Q: The target is a viral endolysin: MSSLMCMALVIFSEARGEPLKGKQAVAEVVATRSIEWNKDVCGVIYQKGQFTGIRNVKPPKEGTPARKEWEDCHAIAKKYVHDEKAVTKYKVKRPTNFTNRALYFNRGSSCSNGNYKITKIGNHVFCR

The starting binder is a nanobody, numbered sequentially along its chain: EVQLVESGGGLVQAGGSLRLSCVASGITFSNLDMAWYRQPPGNERDWVATIHGGDTDYADSVKGRFTVSRDNAKNTLYLQMNSLEPEDTATYYCWDFNNDIWGQGTLVTVSS

Backbone model:
């Protein structure tokens, strides 16, 4: 499975119904883990115990109600996968992001495991 | 063989304009995801602008001054740069995301 497909699936699974910034923030967490943990995007996403709901998600068919949201997630995924590759393969300057390099997120207003709260976007809190 | 060749760089005074070109050969250009990056002297390569199909996006530092566009008939990506500032001095590169190919770069020098 390509990095693009892995990223699009996790955004769709984790941030369906979230605002644009909330979808982007999920992508930023995955890209940050990939860069900082030196793991490919699919490796981050399919790590044991992470994003377990993704296994029940498929791309919606053309013409269905969910297809537009899927295409939005796919467009976001494309940007962040390309940015991650530019950084890791070509040593391009890491772009500024609005989650301040968050490594974790969960639904609600409080971070788990003693993690530092950075911001809340939609229904998710983003943490480091 | 796929190649990207940038051109249009040069010396320009602050407040001036330049148009950069990135000509692709060996590929069908339409619907490609492409970007402009720049590398200031002694610094890392930094993102400038992206075109995905018909959608464009820009770094904050160039938004409103730079415009990315393409001409599919000529297999050419353009970067129109207006209101140039000395901090825009860099080697400008185009990148084809789909084929993972960079051009060799074109130098832009903006003088006071």
């Amino acid at each position: 499975m390509s990095s693009l497909m892995c990223m699009a699936l996790v955004i769709f699974s984790e941030a369906r119904g979230e605002p644009l910034k909330g979808k982007q923030a999920v992508a930023e967490v995955v890209a940050t883990r990939s860069i900082e943990w030196n793991k490919d995007v699919c490796g981050v996403i399919y790590q044991k115990g992470q994003f377990t709901g993704i296994r029940n998600v498929k791309p919606p068919k053309e013409g269905t109600p969910a297809r537009k949201e899927w295409e939005d997630c796919h467009a976001i995924a494309k940007k962040y996968v390309h940015d991650e590759k530019a950084v890791t393969k070509y040593k391009v300057k890491r772009p500024t992001n609005f989650t301040n390099r968050a490594l974790y997120f969960n639904r609600g207003s409080s971070c788990s495991n003693g993690n530092y709260k950075i911001t809340k976007i939609g229904n998710h809190v983003f943490c480091r | 063989e796929v190649q990207l060749v940038e051109s249009g760089g040069g010396l320009v005074q602050a407040g001036g304009s330049l148009r950069l070109s990135c000509v692709a050969s060996g590929i069908t250009f339409s619907n490609l995801d492409m970007a402009w990056y720049r590398q200031p002297p002694g610094n890392e390569r930094d993102w400038v602008a992206t075109i995905h199909g018909g959608d464009t996006d820009y770094a904050d530092s160039v938004k409103g001054r730079f415009t990315v566009s393409r001409d599919n008939a000529k297999n050419t990506l353009y970067l129109q740069m207006n209101s140039l500032e000395p901090e825009d001095t860099a080697t400008y590169y185009c990148w084809d995301f789909n084929n993972d190919i960079w051009g060799q770069g074109t130098l832009v020098t903006v003088s006071s």

A: All structures and outcomes here come from comparing computer predictions of the complex, and none is measured.

Q: The first trial edits the binder's phenylalanine 29 to isoleucine and aspartate 57 to tryptophan. What happens?

A: Predicted binding is stronger, so this design becomes the reference, the best so far, on which later edits are made. In the binder's CDR2 loop, Asp57 only grazes the target's Lys79, whereas Trp57 lies against the target's Gln24, Ile76 and Lys79. Binder Trp47 also gains contact with that lysine, while binder Asp100 loses its packing against target Lys85. Position 29 has no steady contact before or after, so the broad tryptophan ring is the likelier cause, though the edits are not separated.

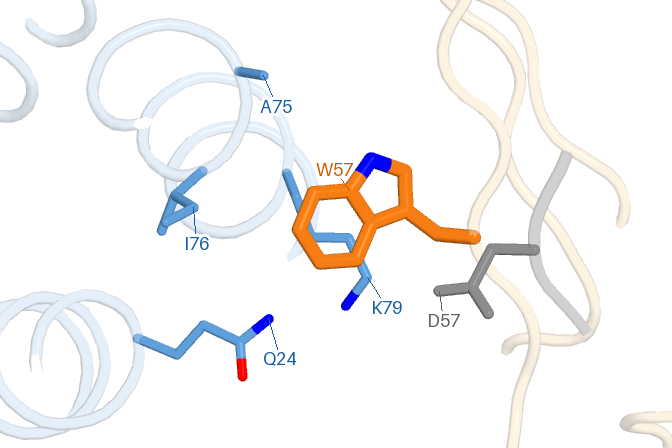
Aspartate 57 to tryptophan, with the old side chain gray, the new one orange, and target Gln24, Ala75, Ile76 and Lys79 blue. These views use one predicted model apiece and draw its polar contacts as dashes; the text follows the consensus of the predictions, so the two can differ.

Q: What about phenylalanine 97 to serine with aspartate 100 to proline?

A: Predicted binding is far weaker. Both positions are in CDR3. In the reference, Phe97 rests against target His82 and Lys85, while Asp100 forms salt bridges with target Lys85 and Lys89 and a hydrogen bond to target Tyr90. The edits remove a ring and a negative charge, and proline may also distort the loop. The variant cannot be placed reliably on the target, so its contacts are unknown.

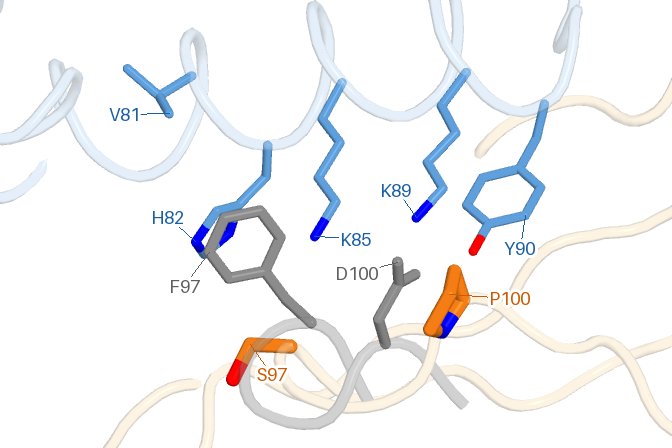
Phenylalanine 97 to serine and aspartate 100 to proline, with target His82, Lys85, Lys89 and Tyr90.

Q: And aspartate 33 to asparagine with aspartate 100 to asparagine?

A: This pair makes predicted binding much weaker. The reference's Asp33, in CDR1, touches target His82 and forms a salt bridge with target Lys78. Asparagine keeps roughly the shape of aspartate without its charge, which suggests that charge matters in at least one of these positions. No dependable pose emerges to show which.

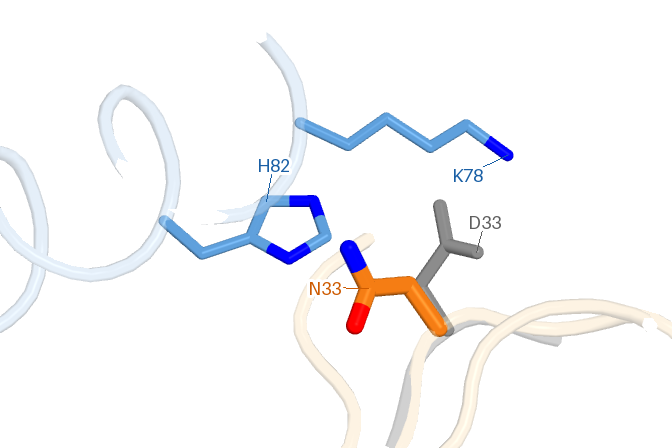
Aspartate 33 to asparagine, with target Lys78 and His82.

Q: How does aspartate 55 to glutamate with tryptophan 95 to arginine fare?

A: Binding is predicted to be far weaker, with no reliable placement. Asp55 in CDR2 only brushes target Ala75, but Trp95 in CDR3 sits against target His82, Lys85, Ala86 and Tyr90. Trading that ring for a positive charge beside a lysine-rich surface is probably the greater cost.

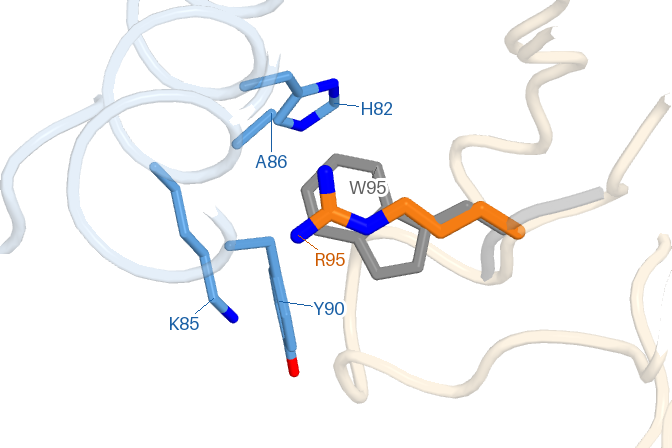
Tryptophan 95 to arginine, with target His82, Lys85, Ala86 and Tyr90.

Q: What follows from phenylalanine 97 to aspartate and aspartate 100 to asparagine?

A: Much weaker predicted binding, and an uncertain pose. The loop keeps its net charge, but the acid moves away from the position that reaches target Lys85 and Lys89, and the ring against target His82 disappears. Net charge alone is apparently not enough.

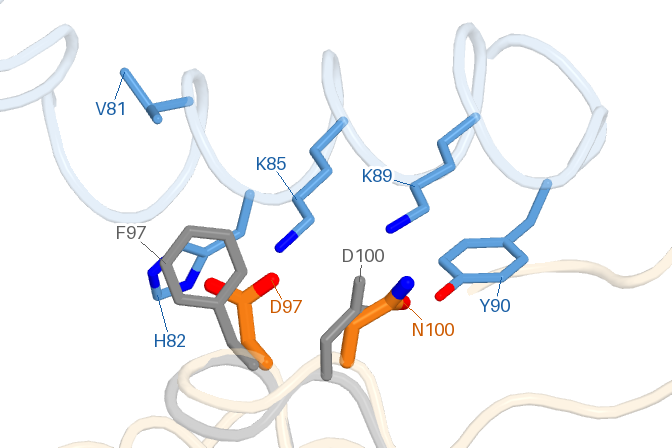
Phenylalanine 97 to aspartate and aspartate 100 to asparagine, with target His82, Lys85, Lys89 and Tyr90.

Q: Next is histidine 52 to tyrosine with aspartate 100 to phenylalanine. What is the result?

A: Predicted binding weakens sharply. The reference's His52, in CDR2, contacts target Lys78 and Lys79, where tyrosine would need more room. Phenylalanine at 100 can form neither the salt bridges nor the hydrogen bond of aspartate. Either edit could contribute, and the modelled complex is too uncertain to decide.

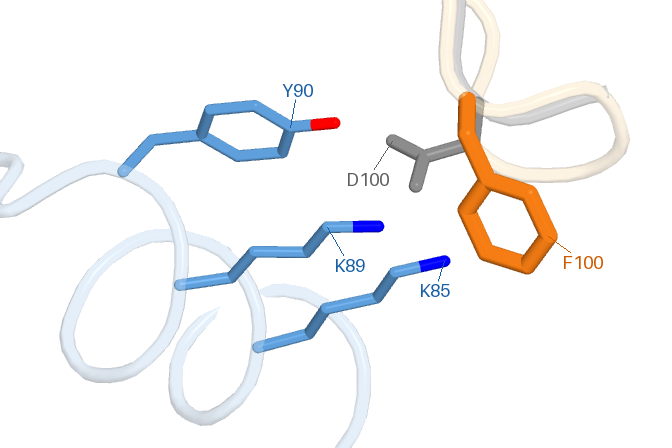
Aspartate 100 to phenylalanine, with target Lys85, Lys89 and Tyr90.

Q: What about aspartate 33 to isoleucine and aspartate 100 to isoleucine?

A: The prediction is far weaker binding, without a trustworthy pose. Branched, nonpolar side chains replace the acids that pair with target Lys78, Lys85 and Lys89. Whatever hydrophobic contact they offer does not seem to compensate.

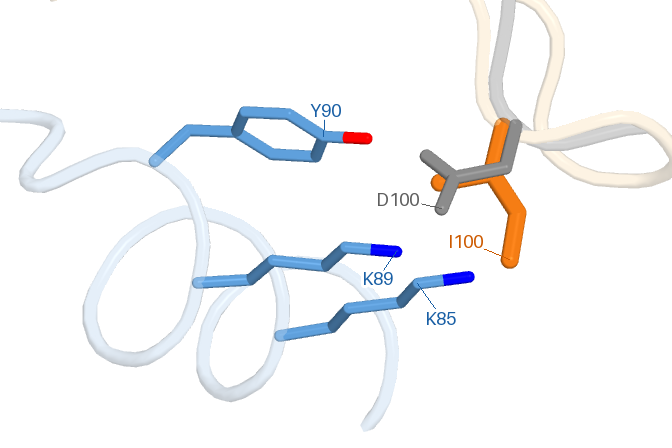
Aspartate 100 to isoleucine, with target Lys85, Lys89 and Tyr90.

Q: And phenylalanine 97 to methionine with aspartate 100 to asparagine?

A: Predicted binding is again much weaker, and the new contacts are unresolved. Methionine could plausibly still lie against target His82, whereas asparagine cannot form salt bridges with target Lys85 and Lys89. That makes the edit at 100 the main suspect.

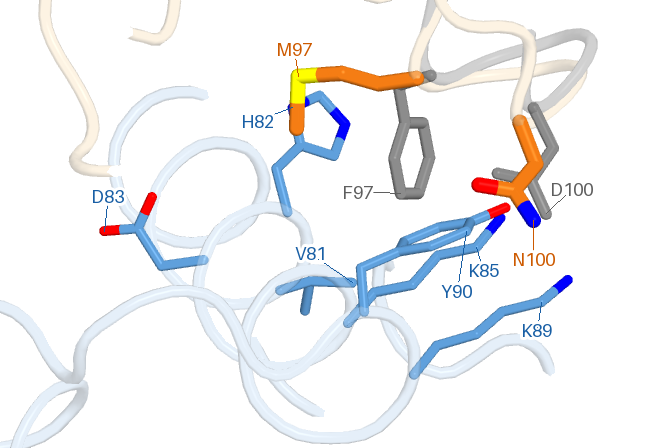
Phenylalanine 97 to methionine and aspartate 100 to asparagine, with target His82, Lys85, Lys89 and Tyr90.

Q: What does phenylalanine 97 to glutamate with aspartate 100 to phenylalanine do?

A: It leaves predicted binding far weaker, with no settled pose. The ring and the acid effectively trade places. In the reference the ring meets target His82 and the acid reaches target Lys89, so the result suggests that their roles are not interchangeable.

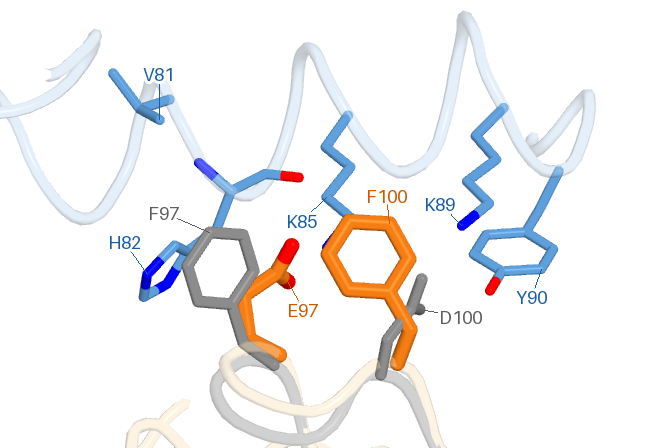
Phenylalanine 97 to glutamate and aspartate 100 to phenylalanine, with target His82, Lys85, Lys89 and Tyr90.

Q: How about aspartate 33 to asparagine and tryptophan 57 to isoleucine?

A: Much weaker binding is predicted, even with binder Asp100 intact. The charge facing target Lys78 is gone, and isoleucine offers less surface than tryptophan to span target Gln24, Ile76 and Lys79. The variant's placement is uncertain, and the effects cannot be separated.

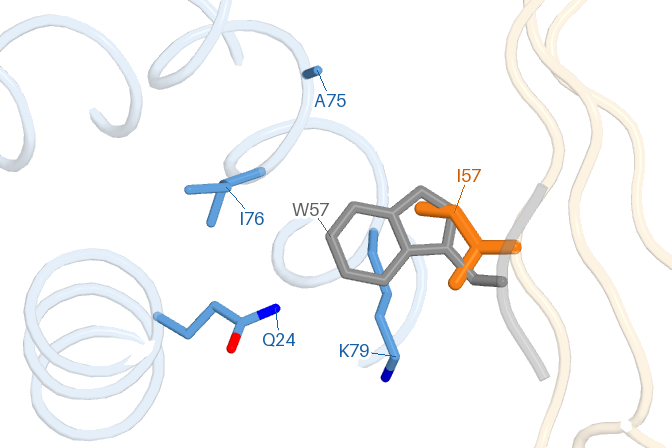
Tryptophan 57 to isoleucine, with target Gln24, Ala75, Ile76 and Lys79.

Q: What comes of histidine 52 to aspartate with aspartate 100 to isoleucine?

A: Predicted binding becomes far weaker, and no reliable pose is found. An acid at 52 could in principle pair with target Lys78 or Lys79, which the histidine touches. Any such benefit appears too small to offset losing the acid that faces target Lys85 and Lys89.

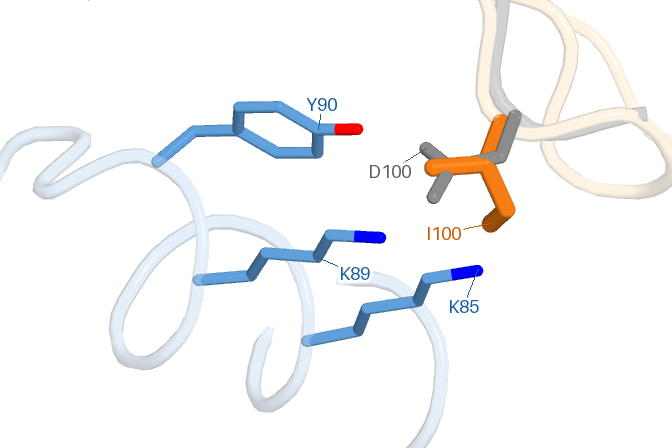
Aspartate 100 to isoleucine, beside target Lys85, Lys89 and Tyr90.

Q: And phenylalanine 97 to valine with aspartate 100 to serine?

A: This variant has much weaker predicted binding. Valine has less reach toward target His82, and serine can form hydrogen bonds but has no charge for the target's lysines. These are chemical inferences, since the pose is unresolved.

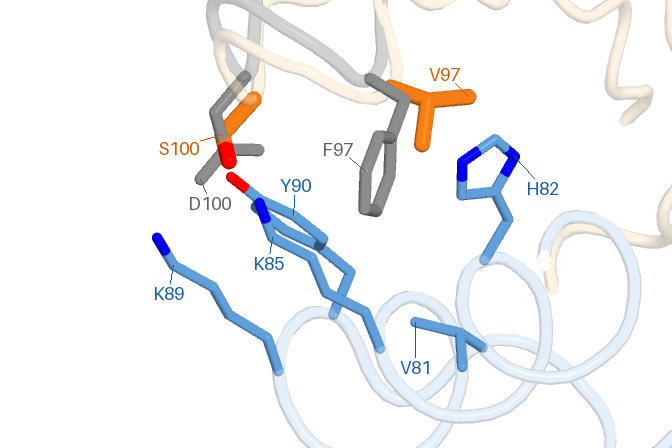
Phenylalanine 97 to valine and aspartate 100 to serine, with target His82, Lys85, Lys89 and Tyr90.

Q: What if phenylalanine 97 to methionine accompanies aspartate 100 to serine?

A: Predicted binding is still far weaker than the reference's, with no dependable placement. A longer side chain near target His82 does not rescue the serine variant. Every replacement of binder Asp100 so far fares badly, whatever its partner edit, which points to its bonds with target Lys85, Lys89 and Tyr90.

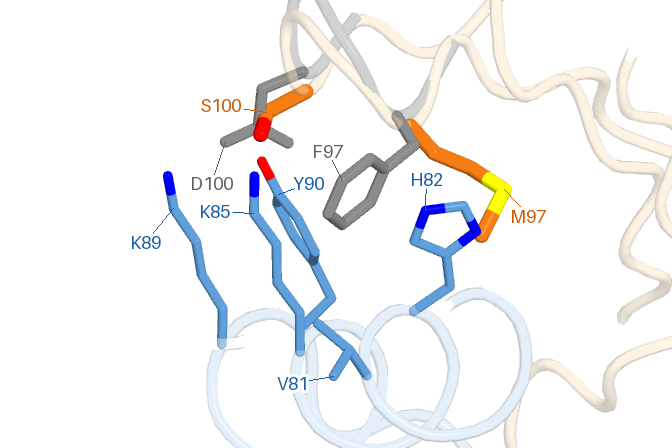
Phenylalanine 97 to methionine and aspartate 100 to serine, with target His82, Lys85, Lys89 and Tyr90.

Q: How does tryptophan 57 to methionine with tryptophan 95 to tyrosine turn out?

A: Predicted binding is much weaker, and the binder shifts on the target. Met57 keeps contact with target Lys79 but loses Gln24 and Ile76. Tyr95 keeps target Tyr90 but loses His82, Lys85 and Ala86. Both replacements are fairly large, yet neither seems to match the coverage of tryptophan's fused rings.

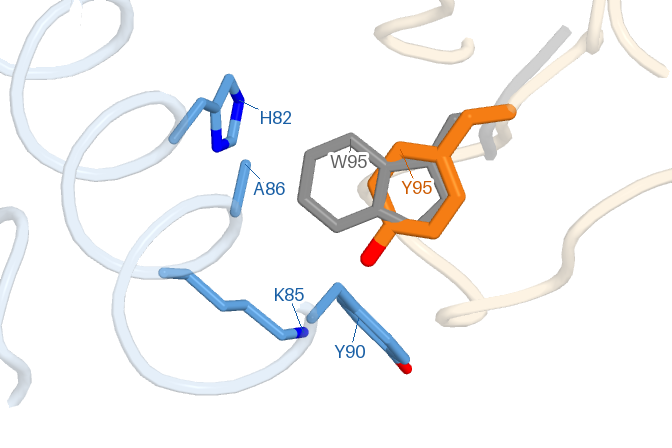
Tryptophan 95 to tyrosine, with target His82, Lys85, Ala86 and Tyr90.

Q: What about histidine 52 to glycine and aspartate 55 to leucine?

A: Binding is predicted to be stronger, and both edits pass into the reference. Gly52 gives up the histidine's contacts with target Lys78 and Lys79, while Leu55, like the aspartate before it, only skims target Ala75. The contacts do not explain the gain, and neither edit can be credited alone.

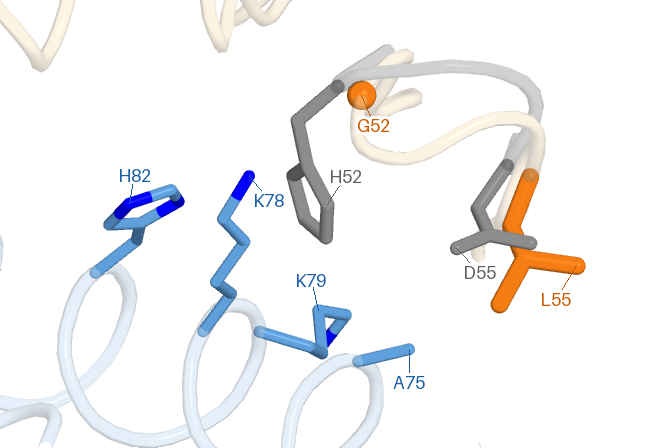
Histidine 52 to glycine and aspartate 55 to leucine, with target Ala75, Lys78, Lys79 and His82.

Q: And aspartate 33 to tryptophan with phenylalanine 97 to methionine?

A: Together they give stronger predicted binding, and this becomes the reference. Trp33 gives up the salt bridge to target Lys78 but still touches that residue and His82, and adds target Ala75 and Lys79. Lysine's long hydrocarbon stem suits a flat ring, which may repay the lost charge. Met97 keeps target His82 but loses Lys85.

Elsewhere, binder Leu55 now reaches target Leu20, binder Trp57 meets target Ala75, and binder Asp100 regains its packing against target Lys85. The contacts favor Trp33 as the cause, though it is not isolated. Methionine's acceptability here also suggests that the earlier Met97 variants suffer mainly from losing Asp100.

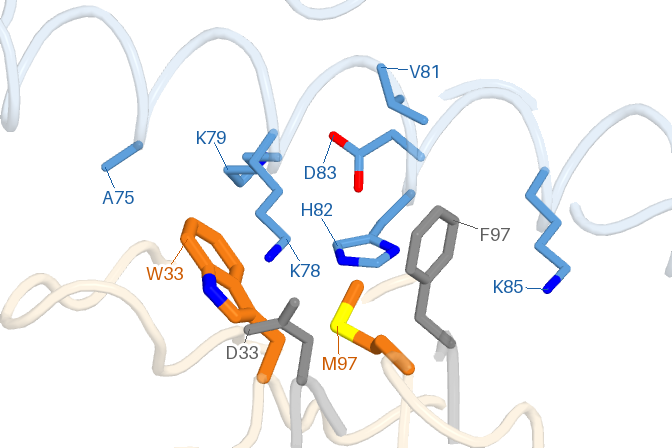
Aspartate 33 to tryptophan and phenylalanine 97 to methionine, with target Ala75, Lys78, Lys79, His82 and Lys85.

Q: What happens with tryptophan 95 to glutamate and methionine 97 to tyrosine?

A: Predicted binding is far weaker, and the binder has no reliable placement. In the reference, Trp95 covers target Lys85, Ala86 and Tyr90, and Met97 touches target His82. Earlier references accommodate a ring at 97, so losing Trp95 is the likelier cause, even though glutamate's charge complements the nearby lysines.

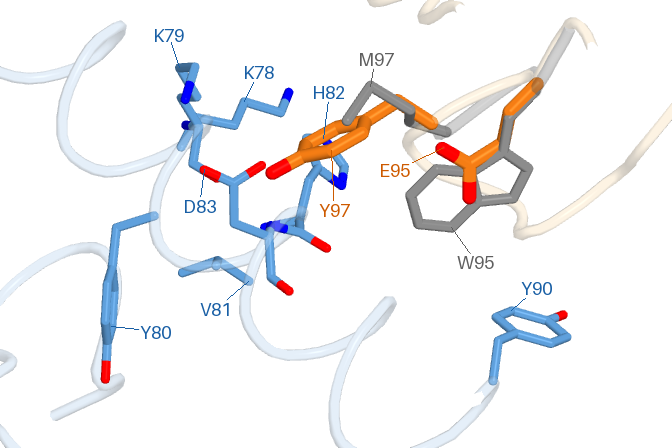
Tryptophan 95 to glutamate and methionine 97 to tyrosine, with target residues including Lys78, His82 and Tyr90.

Q: Which design is best overall?

A: It is the reference carrying Ile29, Trp33, Gly52, Leu55, Trp57 and Met97. Its predicted binding is far stronger than the starting design's, and its interface is modelled with confidence.

Its sequence is: EVQLVESGGGLVQAGGSLRLSCVASGITISNLWMAWYRQPPGNERDWVATIGGGLTWYADSVKGRFTVSRDNAKNTLYLQMNSLEPEDTATYYCWDMNNDIWGQGTLVTVSS

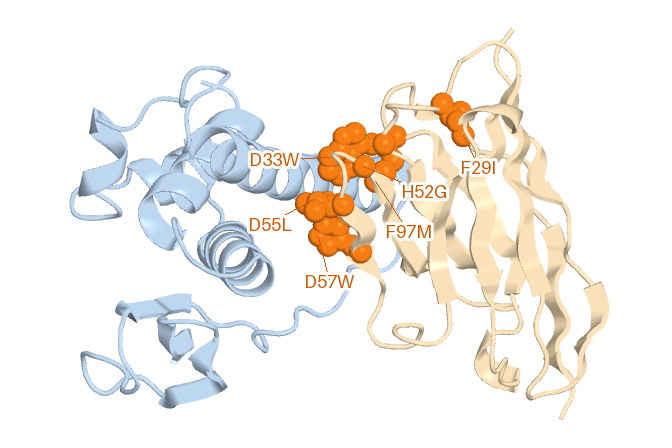
The whole final complex, with the target pale blue, the binder pale orange, and side chains that differ from the start as orange spheres.

Q: What does this target want from a binder?

A: The predictions favor broad side chains against a lysine-rich helical surface, together with a well-placed acid. That acid is binder Asp100, which bonds with target Lys85, Lys89 and Tyr90. Tryptophan is favored at binder position 33, over target Ala75, Lys78, Lys79 and His82; at 57, over target Ala75, Ile76 and Lys79 with a hydrogen bond to Gln24; and at 95, over target Lys85, Ala86 and Tyr90.

Around these, the binder accommodates methionine or phenylalanine at 97 against target His82, leucine at 55 against target Leu20, and glycine at 52. Its framework contributes too: Tyr37 and residues 44 to 46 meet the target's Val92 and Lys93 loop, Trp47 meets target Lys79, and Trp102 meets target Tyr90. No trial tests alternatives at those framework positions.

The predictions argue against removing the charge at 100, moving it to another position, putting a charged residue at 95, or shrinking the tryptophans at 57 and 95. Because every trial pairs its edits, these preferences are inferred from patterns across the variants.